# Designing a minibinder against a phage head-tail adapter

The site on this phage head-tail adapter protein, from the Bacillus cereus group, posed a mixed chemical problem. Its strands, loops and helical turns placed aliphatic and aromatic side chains beside lysines and asparagines, so a 76-residue minibinder had to cover nonpolar surface while accommodating charged and polar groups. All structures and changes in binding described here were predicted computationally, and none was confirmed by measurement.

Target sequence: MALEQHRKTFNDGFVSVMKQETIRNAAKKVIGHKPIEIAKLRFSETFIREMDIQFADSIGGQLDMKIEVLNAPVFNHKSVDKFIVQLRDENYSIIKTDKYKNSLYIYLQRVGEQLDESK

Starting binder: GDEEIIKEAKEKAKELIKEYKKKGYEETDGLLRMRDPDNPDEWVDVIALVNEEEDVVHYFAFRNGELVGEATEPLN

Structure prediction before any mutation:
């Protein structure tokens, strides 16, 4: 058996990809939102470069973590920037993604910090 | 758990996986499960195979250990 492939492993744990679902009452009024898991993947945490931090700062964000995952079909959606990534019981929003070969690099910002700012 | 389900699925798809490996695909564990696109209330367990030369991924989708679908998607 040839293990030519460490590209089939992502070794730092698991992430859940979540999307927000609108909750409505019987009158169809929006009463809230909840995250709903739509996929589970392995990931690797990757090194954050200075240019990554500068990019996040330039758009008013804060880069808290950068991860690599398989570029899976769930990410072929034009609303992927609205997904929530749950990792080790913390929720992150996506600042941007970069595709490279069979991988997707995801730039993450912790959600709680953003919600605090909007109050 | 999830490891047992994946092992059962691999055994049931063994010949299909062999055929894809002959074509230059390699298994990855980078995707474990997802919602079924045709039935979003249901989960499928996934065995993914990547072909870097062709820049594609092939997925075998399983429900309760049974093969219920497959697809090939570009990786770009």
């Amino acid at each position: 058996m040839a293990l030519e492939q460490h590209r089939k492993t992502f070794n730092d744990g698991f992430v859940s990809v979540m999307k927000q679902e609108t909750i409505r009452n019987a009158a169809k009024k929006v009463i809230g939102h909840k995250p709903i898991e739509i996929a589970k993947l392995r990931f690797s945490e990757t090194f954050i470069r200075e240019m990554d931090i500068q990019f996040a700062d330039s758009i008013g964000g804060q880069l808290d973590m950068k991860i690599e995952v398989l570029n899976a079909p769930v990410f072929n959606h034009k609303s992927v920037d609205k997904f929530i990534v749950q990792l080790r019981d913390e929720n992150y929003s996506i600042i941007k993604t970069d595709k490279y070969k069979n991988s997707l690099y995801i730039y993450l910002q912790r959600v709680g910090e953003q919600l605090d700012e909007s109050k | 758990g999830d490891e047992e389900i994946i092992k059962e699925a691999k055994e049931k798809a063994k010949e299909l996986i062999k055929e894809y490996k002959k074509k230059g695909y390699e298994e990855t564990d980078g995707l474990l499960r997802m919602r079924d696109p045709d039935n979003p209330d249901e989960w499928v367990d996934v065995i993914a195979l990547v072909n870097e030369e062709e820049d594609v991924v092939h997925y075998f989708a399983f429900r309760n250990g049974e093969l219920v679908g497959e697809a090939t998607e570009p990786l770009n």

The starting design had no reliably modelled pose on the target. Each trial was built on the best design so far, called the baseline, and compared with it.

## Trial 1: T28F+R33L+Y59L

Taken as a set, T28F+R33L+Y59L appeared to disfavor binding in the prediction and was dropped. It put hydrophobic side chains in place of polar ones in a binder loop and in strands 1 and 3. Neither design had a dependable pose, so contacts could not explain the result.

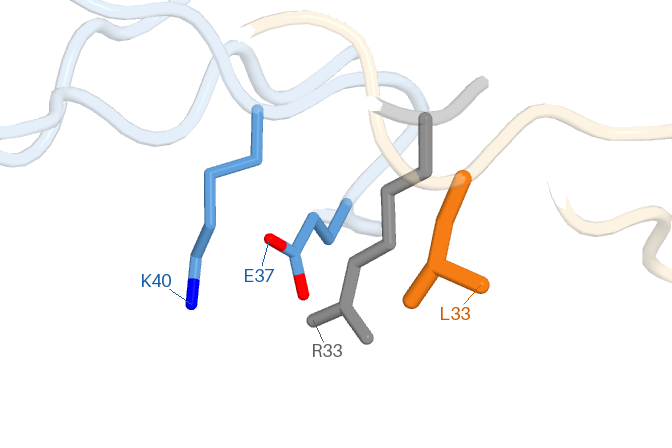
R33L near target Glu37 and Lys40, with the old side chain gray, the new one orange and target residues blue. Dashes in these pictures mark polar contacts in a single prediction; only those that persist from model to model count as bonds in the text.

## Trial 2: K12A

K12A produced tighter predicted binding and became the baseline. The binder now had a defined pose, although its Ala12, in helix 1, made no persistent target contact. Alanine favors helices, so the benefit may have come through the binder's own fold.

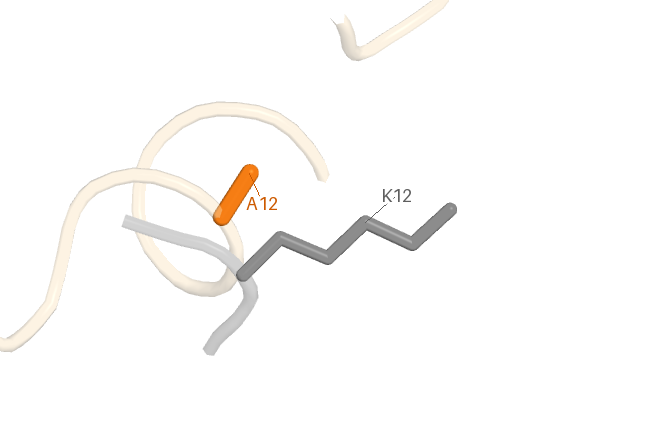
K12A, with no target residue close enough to draw.

## Trial 3: T28L+L31A

The binder bearing T28L+L31A was predicted to perform like the baseline and was not kept. Loop residue Thr28 had only grazed target Phe10 and Leu70, whereas leucine packed against target Leu70 and Asn102. In strand 1, Ala31 traded leucine's packing on target Leu41 and Ala72 for packing and a backbone hydrogen bond with target Arg42. Binder Val50 lost contact with target Asn102, and the gains and losses may have cancelled.

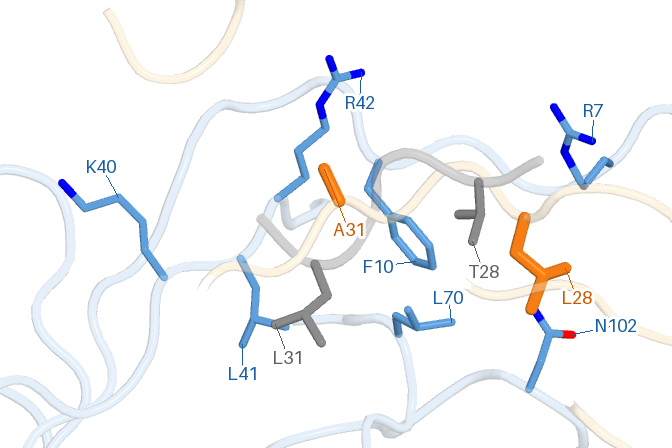
T28L+L31A beside target Phe10, Leu41, Arg42, Leu70 and Asn102.

## Trial 4: Y59H+L75W

Together, Y59H+L75W appeared to disfavor modelled binding, and the pair was discarded. Binder Tyr59, in strand 3, had hydrogen-bonded to the backbone of target Asn71 and packed against target Ala72 and Pro73. Binder Leu75, in the terminal loop, had rested on target Lys101 and Asn102. The variant had no reliable pose; histidine's shorter reach, tryptophan's bulk or both could have been responsible.

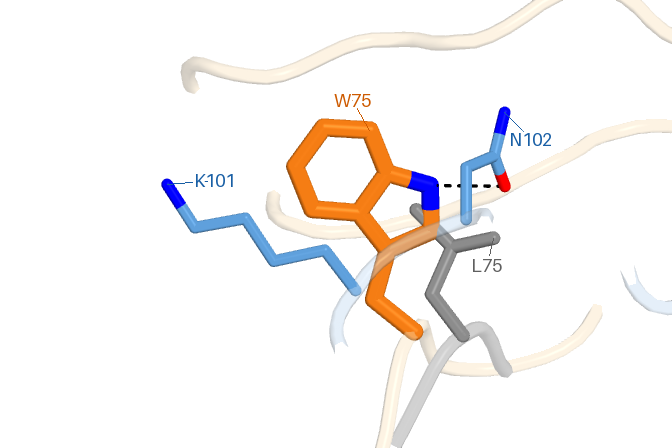
L75W beside target Lys101 and Asn102.

## Trial 5: L31Q+L32A+A71M

L31Q+L32A+A71M gave tighter predicted binding and was carried forward. Binder Gln31 left target Leu41 and Ala72 to pack against target Arg42 and pair with its backbone. Binder Ala32 kept leucine's contact with target Leu41 but lost the Phe14 packing and Lys40 backbone bond. In strand 4, Met71 reached target Pro73 where alanine had made no lasting contact, and binder Glu52 gained a salt bridge to target Lys101.

No single change could be credited. Since alanine and glutamine at position 31 both paired with target Arg42, that bond probably did not depend on glutamine's amide.

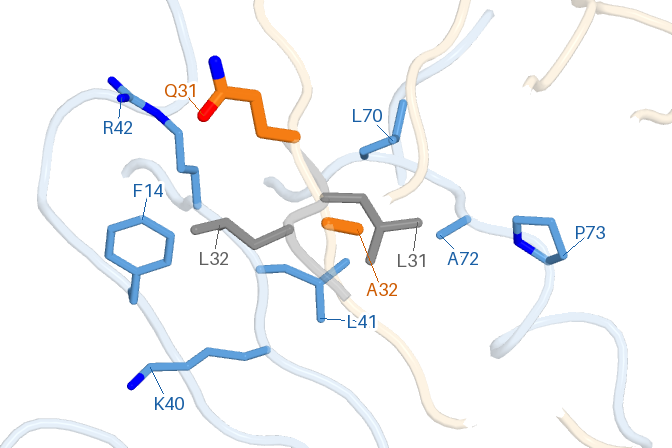
L31Q+L32A beside target Phe14, Lys40, Leu41, Arg42 and Ala72.

## Trial 6: A32S+M34L+V57H

The binder bearing A32S+M34L+V57H fell far below the baseline in predicted binding and was dropped. In strand 1, Ala32 had packed against target Leu41, and Met34 against target Ala39, Pro73 and Val74. Strand 3's Val57 had only brushed target Asn102. No dependable pose remained. A hydroxyl or a branched side chain may have fitted the nonpolar patch poorly, but the histidine could not be ruled out.

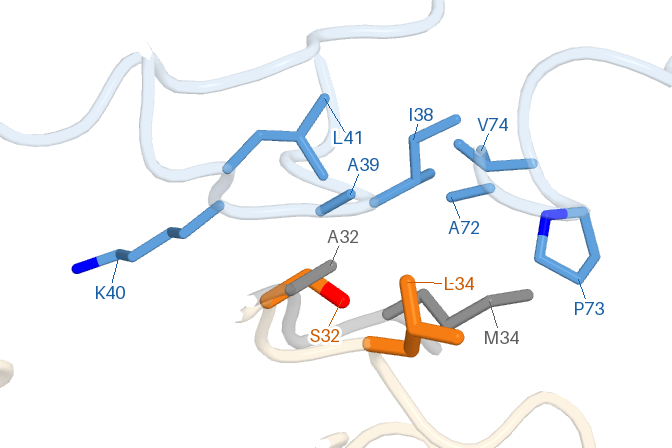
A32S+M34L near target Ala39, Leu41, Pro73 and Val74.

## Trial 7: E15D

On its own, E15D appeared binding-neutral in the model and was not adopted. Neither acid at this helix 1 position held a target contact. Binder Gln31 stopped packing against target Arg42, at no evident cost.

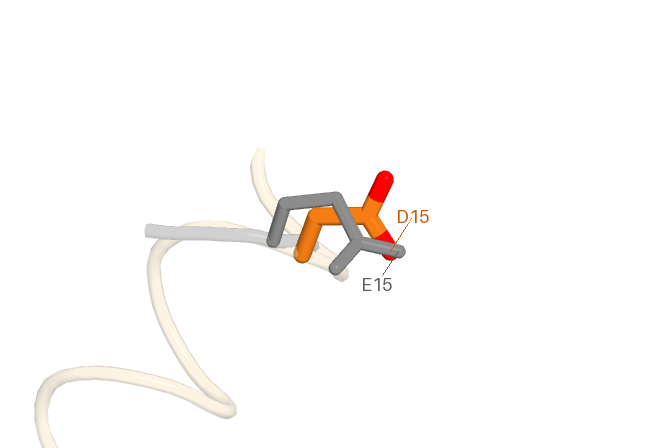
E15D, with no target residue within drawing range.

## Trial 8: E73D

E73D left predicted binding essentially unaltered, and the baseline stood. Binder Glu73, in strand 4, had hydrogen-bonded to target Asn76, which the shorter aspartate scarcely reached. That bond apparently contributed little, as is common when water can substitute for a partner.

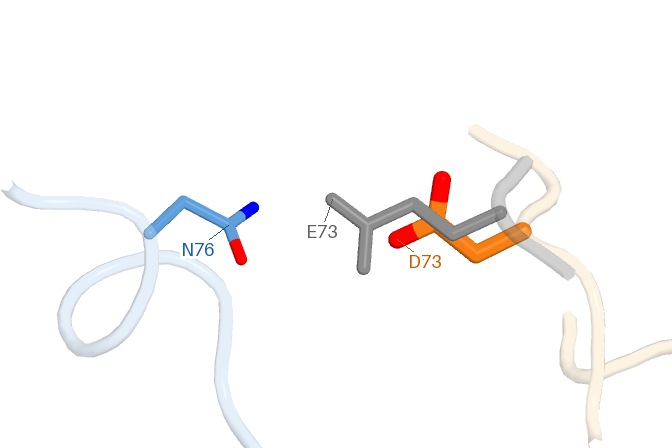
E73D beside target Asn76.

## Trial 9: M34S

The binder bearing M34S was predicted to underperform the baseline and was rejected. Methionine had packed against target Ala39, Pro73 and Val74, while serine only skimmed target Ile38, Ala39 and Val74. This isolated change suggested that the patch needed a nonpolar side chain long enough to span it.

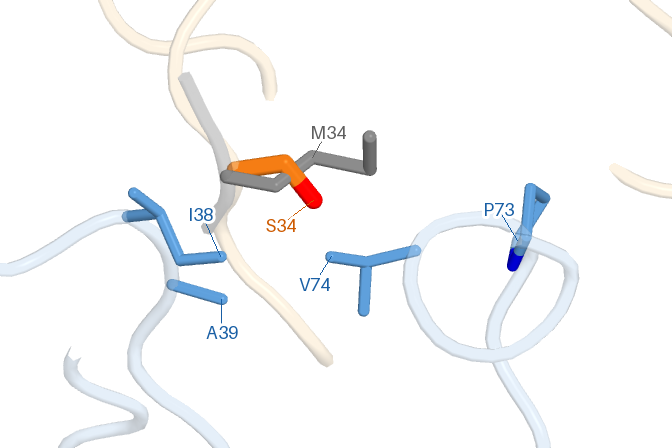
M34S beside target Ile38, Ala39, Pro73 and Val74.

## Trial 10: A61L

Taken alone, A61L appeared to favor computed binding, and it joined the baseline. Neither residue at this strand 3 position made steady target contact, but binder Val46 began packing against target Pro73. The larger side chain may have adjusted the binder's sheet from within.

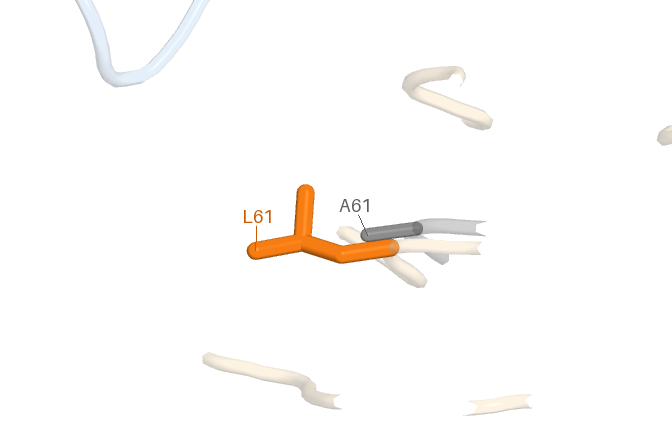
A61L, with no target residue near enough to show.

## Trial 11: D2E+E3L+M34W

D2E+E3L+M34W produced much weaker predicted binding and was discarded. In helix 1, Asp2 had packed against target Lys40 and formed a salt bridge with it, while Glu3 had lain against target Phe14. The variant could not be placed reliably. Tryptophan may have been too bulky for binder Met34's place among target Ala39, Pro73 and Val74, though the helix changes could also have contributed.

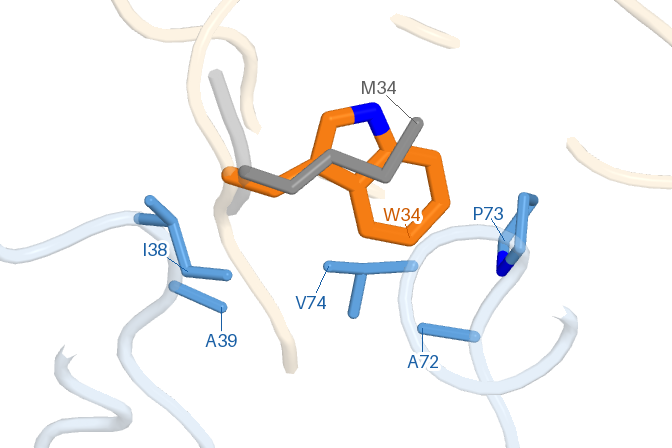
M34W near target Ala39, Pro73 and Val74.

## Trial 12: R33N

The binder bearing R33N was modelled as weaker than the baseline, so arginine stayed. Both residues joined strand 1 to target Lys40 through a backbone hydrogen bond, but the variant lost binder Asp2's salt bridge to that lysine. Asparagine is also a poorer strand former, which may have loosened this edge.

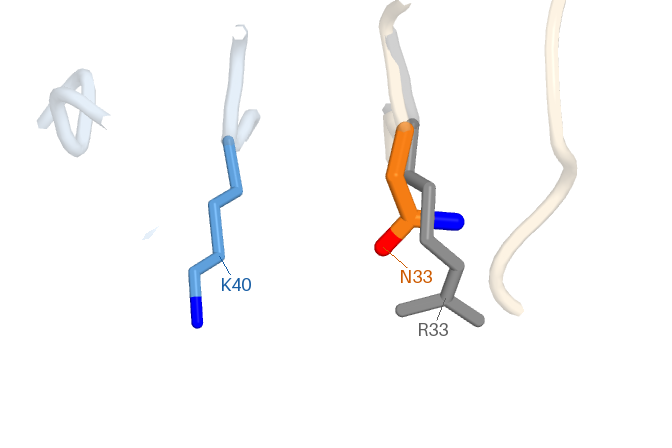
R33N beside target Lys40.

## Trial 13: E3S+G30L

As a pair, E3S+G30L appeared binding-neutral in the prediction and was not retained. Binder Ser3 reduced glutamate's packing on target Phe14 to a light touch. Loop residue Gly30 had grazed target Phe10 and Leu70, whereas leucine packed against target Val69, Leu70 and Ser103.

Binder Ile5 also reached target Phe14, and binder Ala32 and Val46 met target Leu70. Val46 left target Pro73, however, and the salt bridge from binder Asp2 to target Lys40 disappeared. The interface seemed to rearrange without net gain.

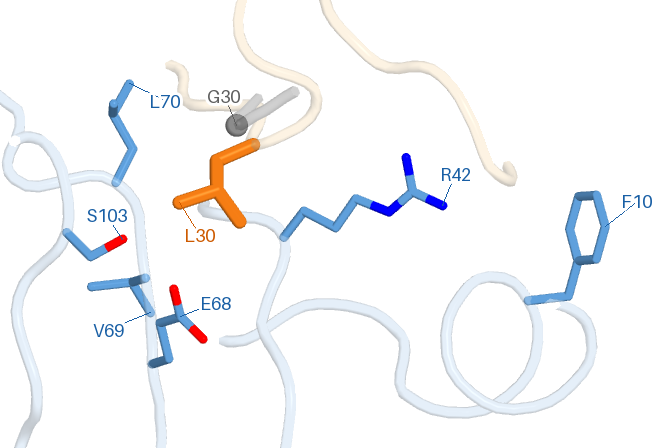
G30L beside target Phe10, Val69, Leu70 and Ser103.

## Trial 14: D2R+D29E+M34D

D2R+D29E+M34D gave far weaker predicted binding and was dropped. It reversed the charge facing target Lys40, lengthened the binder loop residue that had rested on target Thr9, and put an acid where methionine had covered target Ala39, Pro73 and Val74. No reliable pose survived. Charge repulsion and a buried carboxylate were plausible causes, but were not separated.

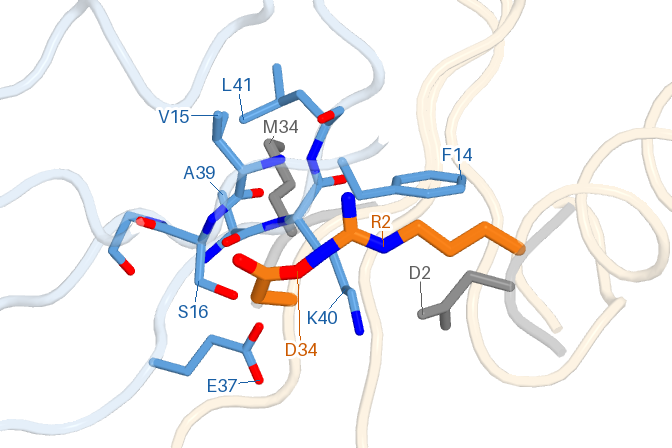
D2R+M34D laid onto the earlier design's pose, near target Phe14, Ala39, Lys40 and Leu41.

## Trial 15: L75I

The binder bearing L75I was predicted to trail the baseline, so leucine remained. Leucine had packed against both target Lys101 and Asn102, while isoleucine kept only Lys101. The two are isomers, suggesting that shape mattered here beyond hydrophobicity.

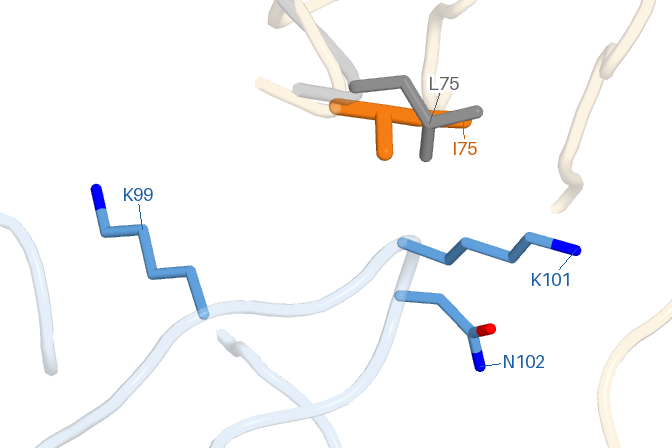
L75I beside target Lys99, Lys101 and Asn102.

## Trial 16: A48L+L75R+N76Q

Taken together, A48L+L75R+N76Q appeared to disfavor computed binding strongly and was rejected. In strand 2, Leu48 added target Asn102 to alanine's contact with target Leu70. Binder Arg75 still packed against target Lys101 and hydrogen-bonded to target Asn102, but brought a positive charge close to the lysine. Binder Gln76 only brushed target Lys99, where asparagine had also brushed Lys101.

Binder Pro74 lost its backbone hydrogen bond to target Lys99, and binder Asp29 left target Thr9. Repulsion may have displaced the tail, although the arginine was not tested alone.

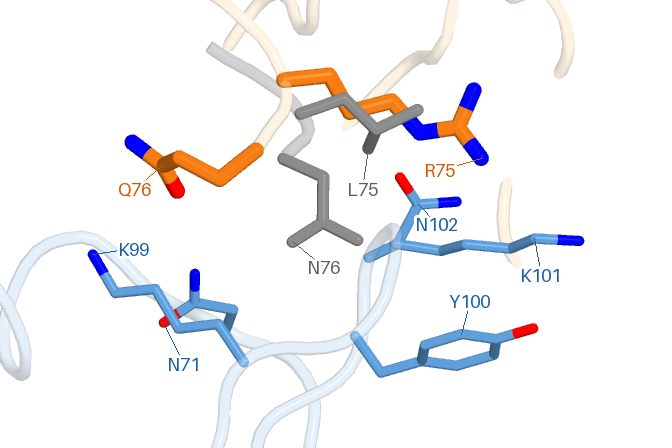
L75R+N76Q beside target Lys99, Lys101 and Asn102.

## Trial 17: I5E+D45A

I5E+D45A produced tighter predicted binding and was kept. Neither position, in helix 1 and strand 2 respectively, held a target contact before or after. Binder Asp29 gained a hydrogen bond to target Thr9, so the effect was presumably indirect and could not be assigned to either change.

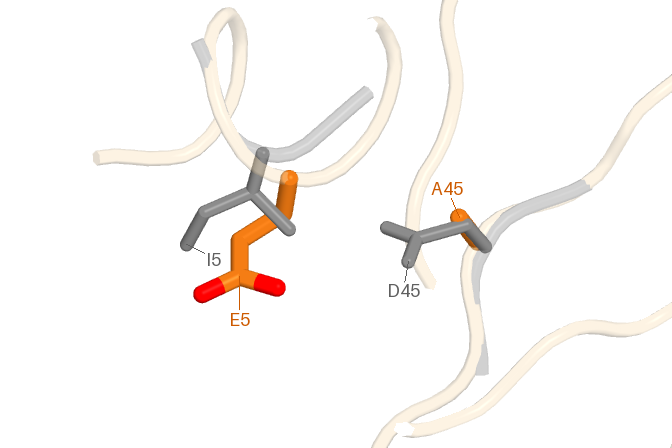
I5E+D45A, with no target residue close enough to include.

## Final design: I5E+K12A+L31Q+L32A+D45A+A61L+A71M

The design from trial 17 was the best overall, with a confidently modelled interface and far better predicted binding than the start.

Final binder: GDEEEIKEAKEAAKELIKEYKKKGYEETDGQARMRDPDNPDEWVAVIALVNEEEDVVHYFLFRNGELVGEMTEPLN

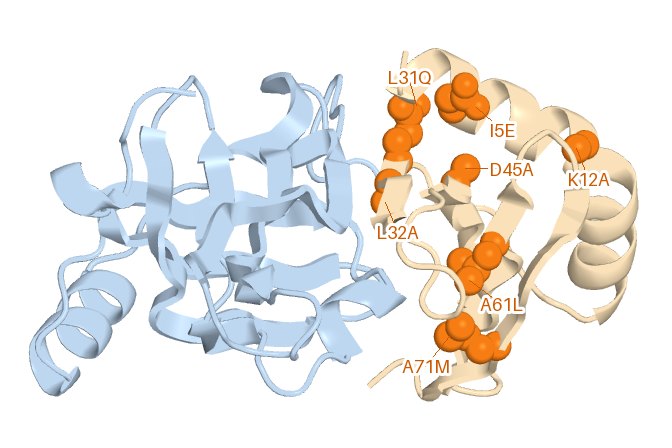
The whole final complex, with the target pale blue, the binder pale orange and side chains that differ from the start as orange spheres.

## What the predictions favored at this site

The modelled interface centered on strand pairing, with binder Gln31, Arg33 and Arg35 bonded through their backbones to target Arg42, Lys40 and Ile38. Nonpolar packing surrounded it. Binder Met34 covered target Ala39, Pro73 and Val74, and every variant replacing it fared worse, though only serine was tested alone. Binder Ala32 met target Leu41, Trp43 lay over target Glu37 to Ala39, and Ala48 met target Leu70. Binder Tyr59 and Met71 flanked target Pro73, with the tyrosine also bonding to the target's Asn71 backbone.

At the edges, the favored designs had acids at binder positions 2 and 52, facing target Lys40 and Lys101, and Asp29 bonded to target Thr9. Binder Pro74 bonded through its backbone to target Lys99, and leucine at position 75 spanned target Lys101 and Asn102.

The predictions argued against serine at binder position 34, asparagine at 33 and isoleucine at 75. Less directly, they disfavored positive charge near the target's lysines. Extra leucine packing around target Leu70 brought no net gain, while several helpful changes lay outside the interface, suggesting that the supporting fold deserved as much attention as the contacts.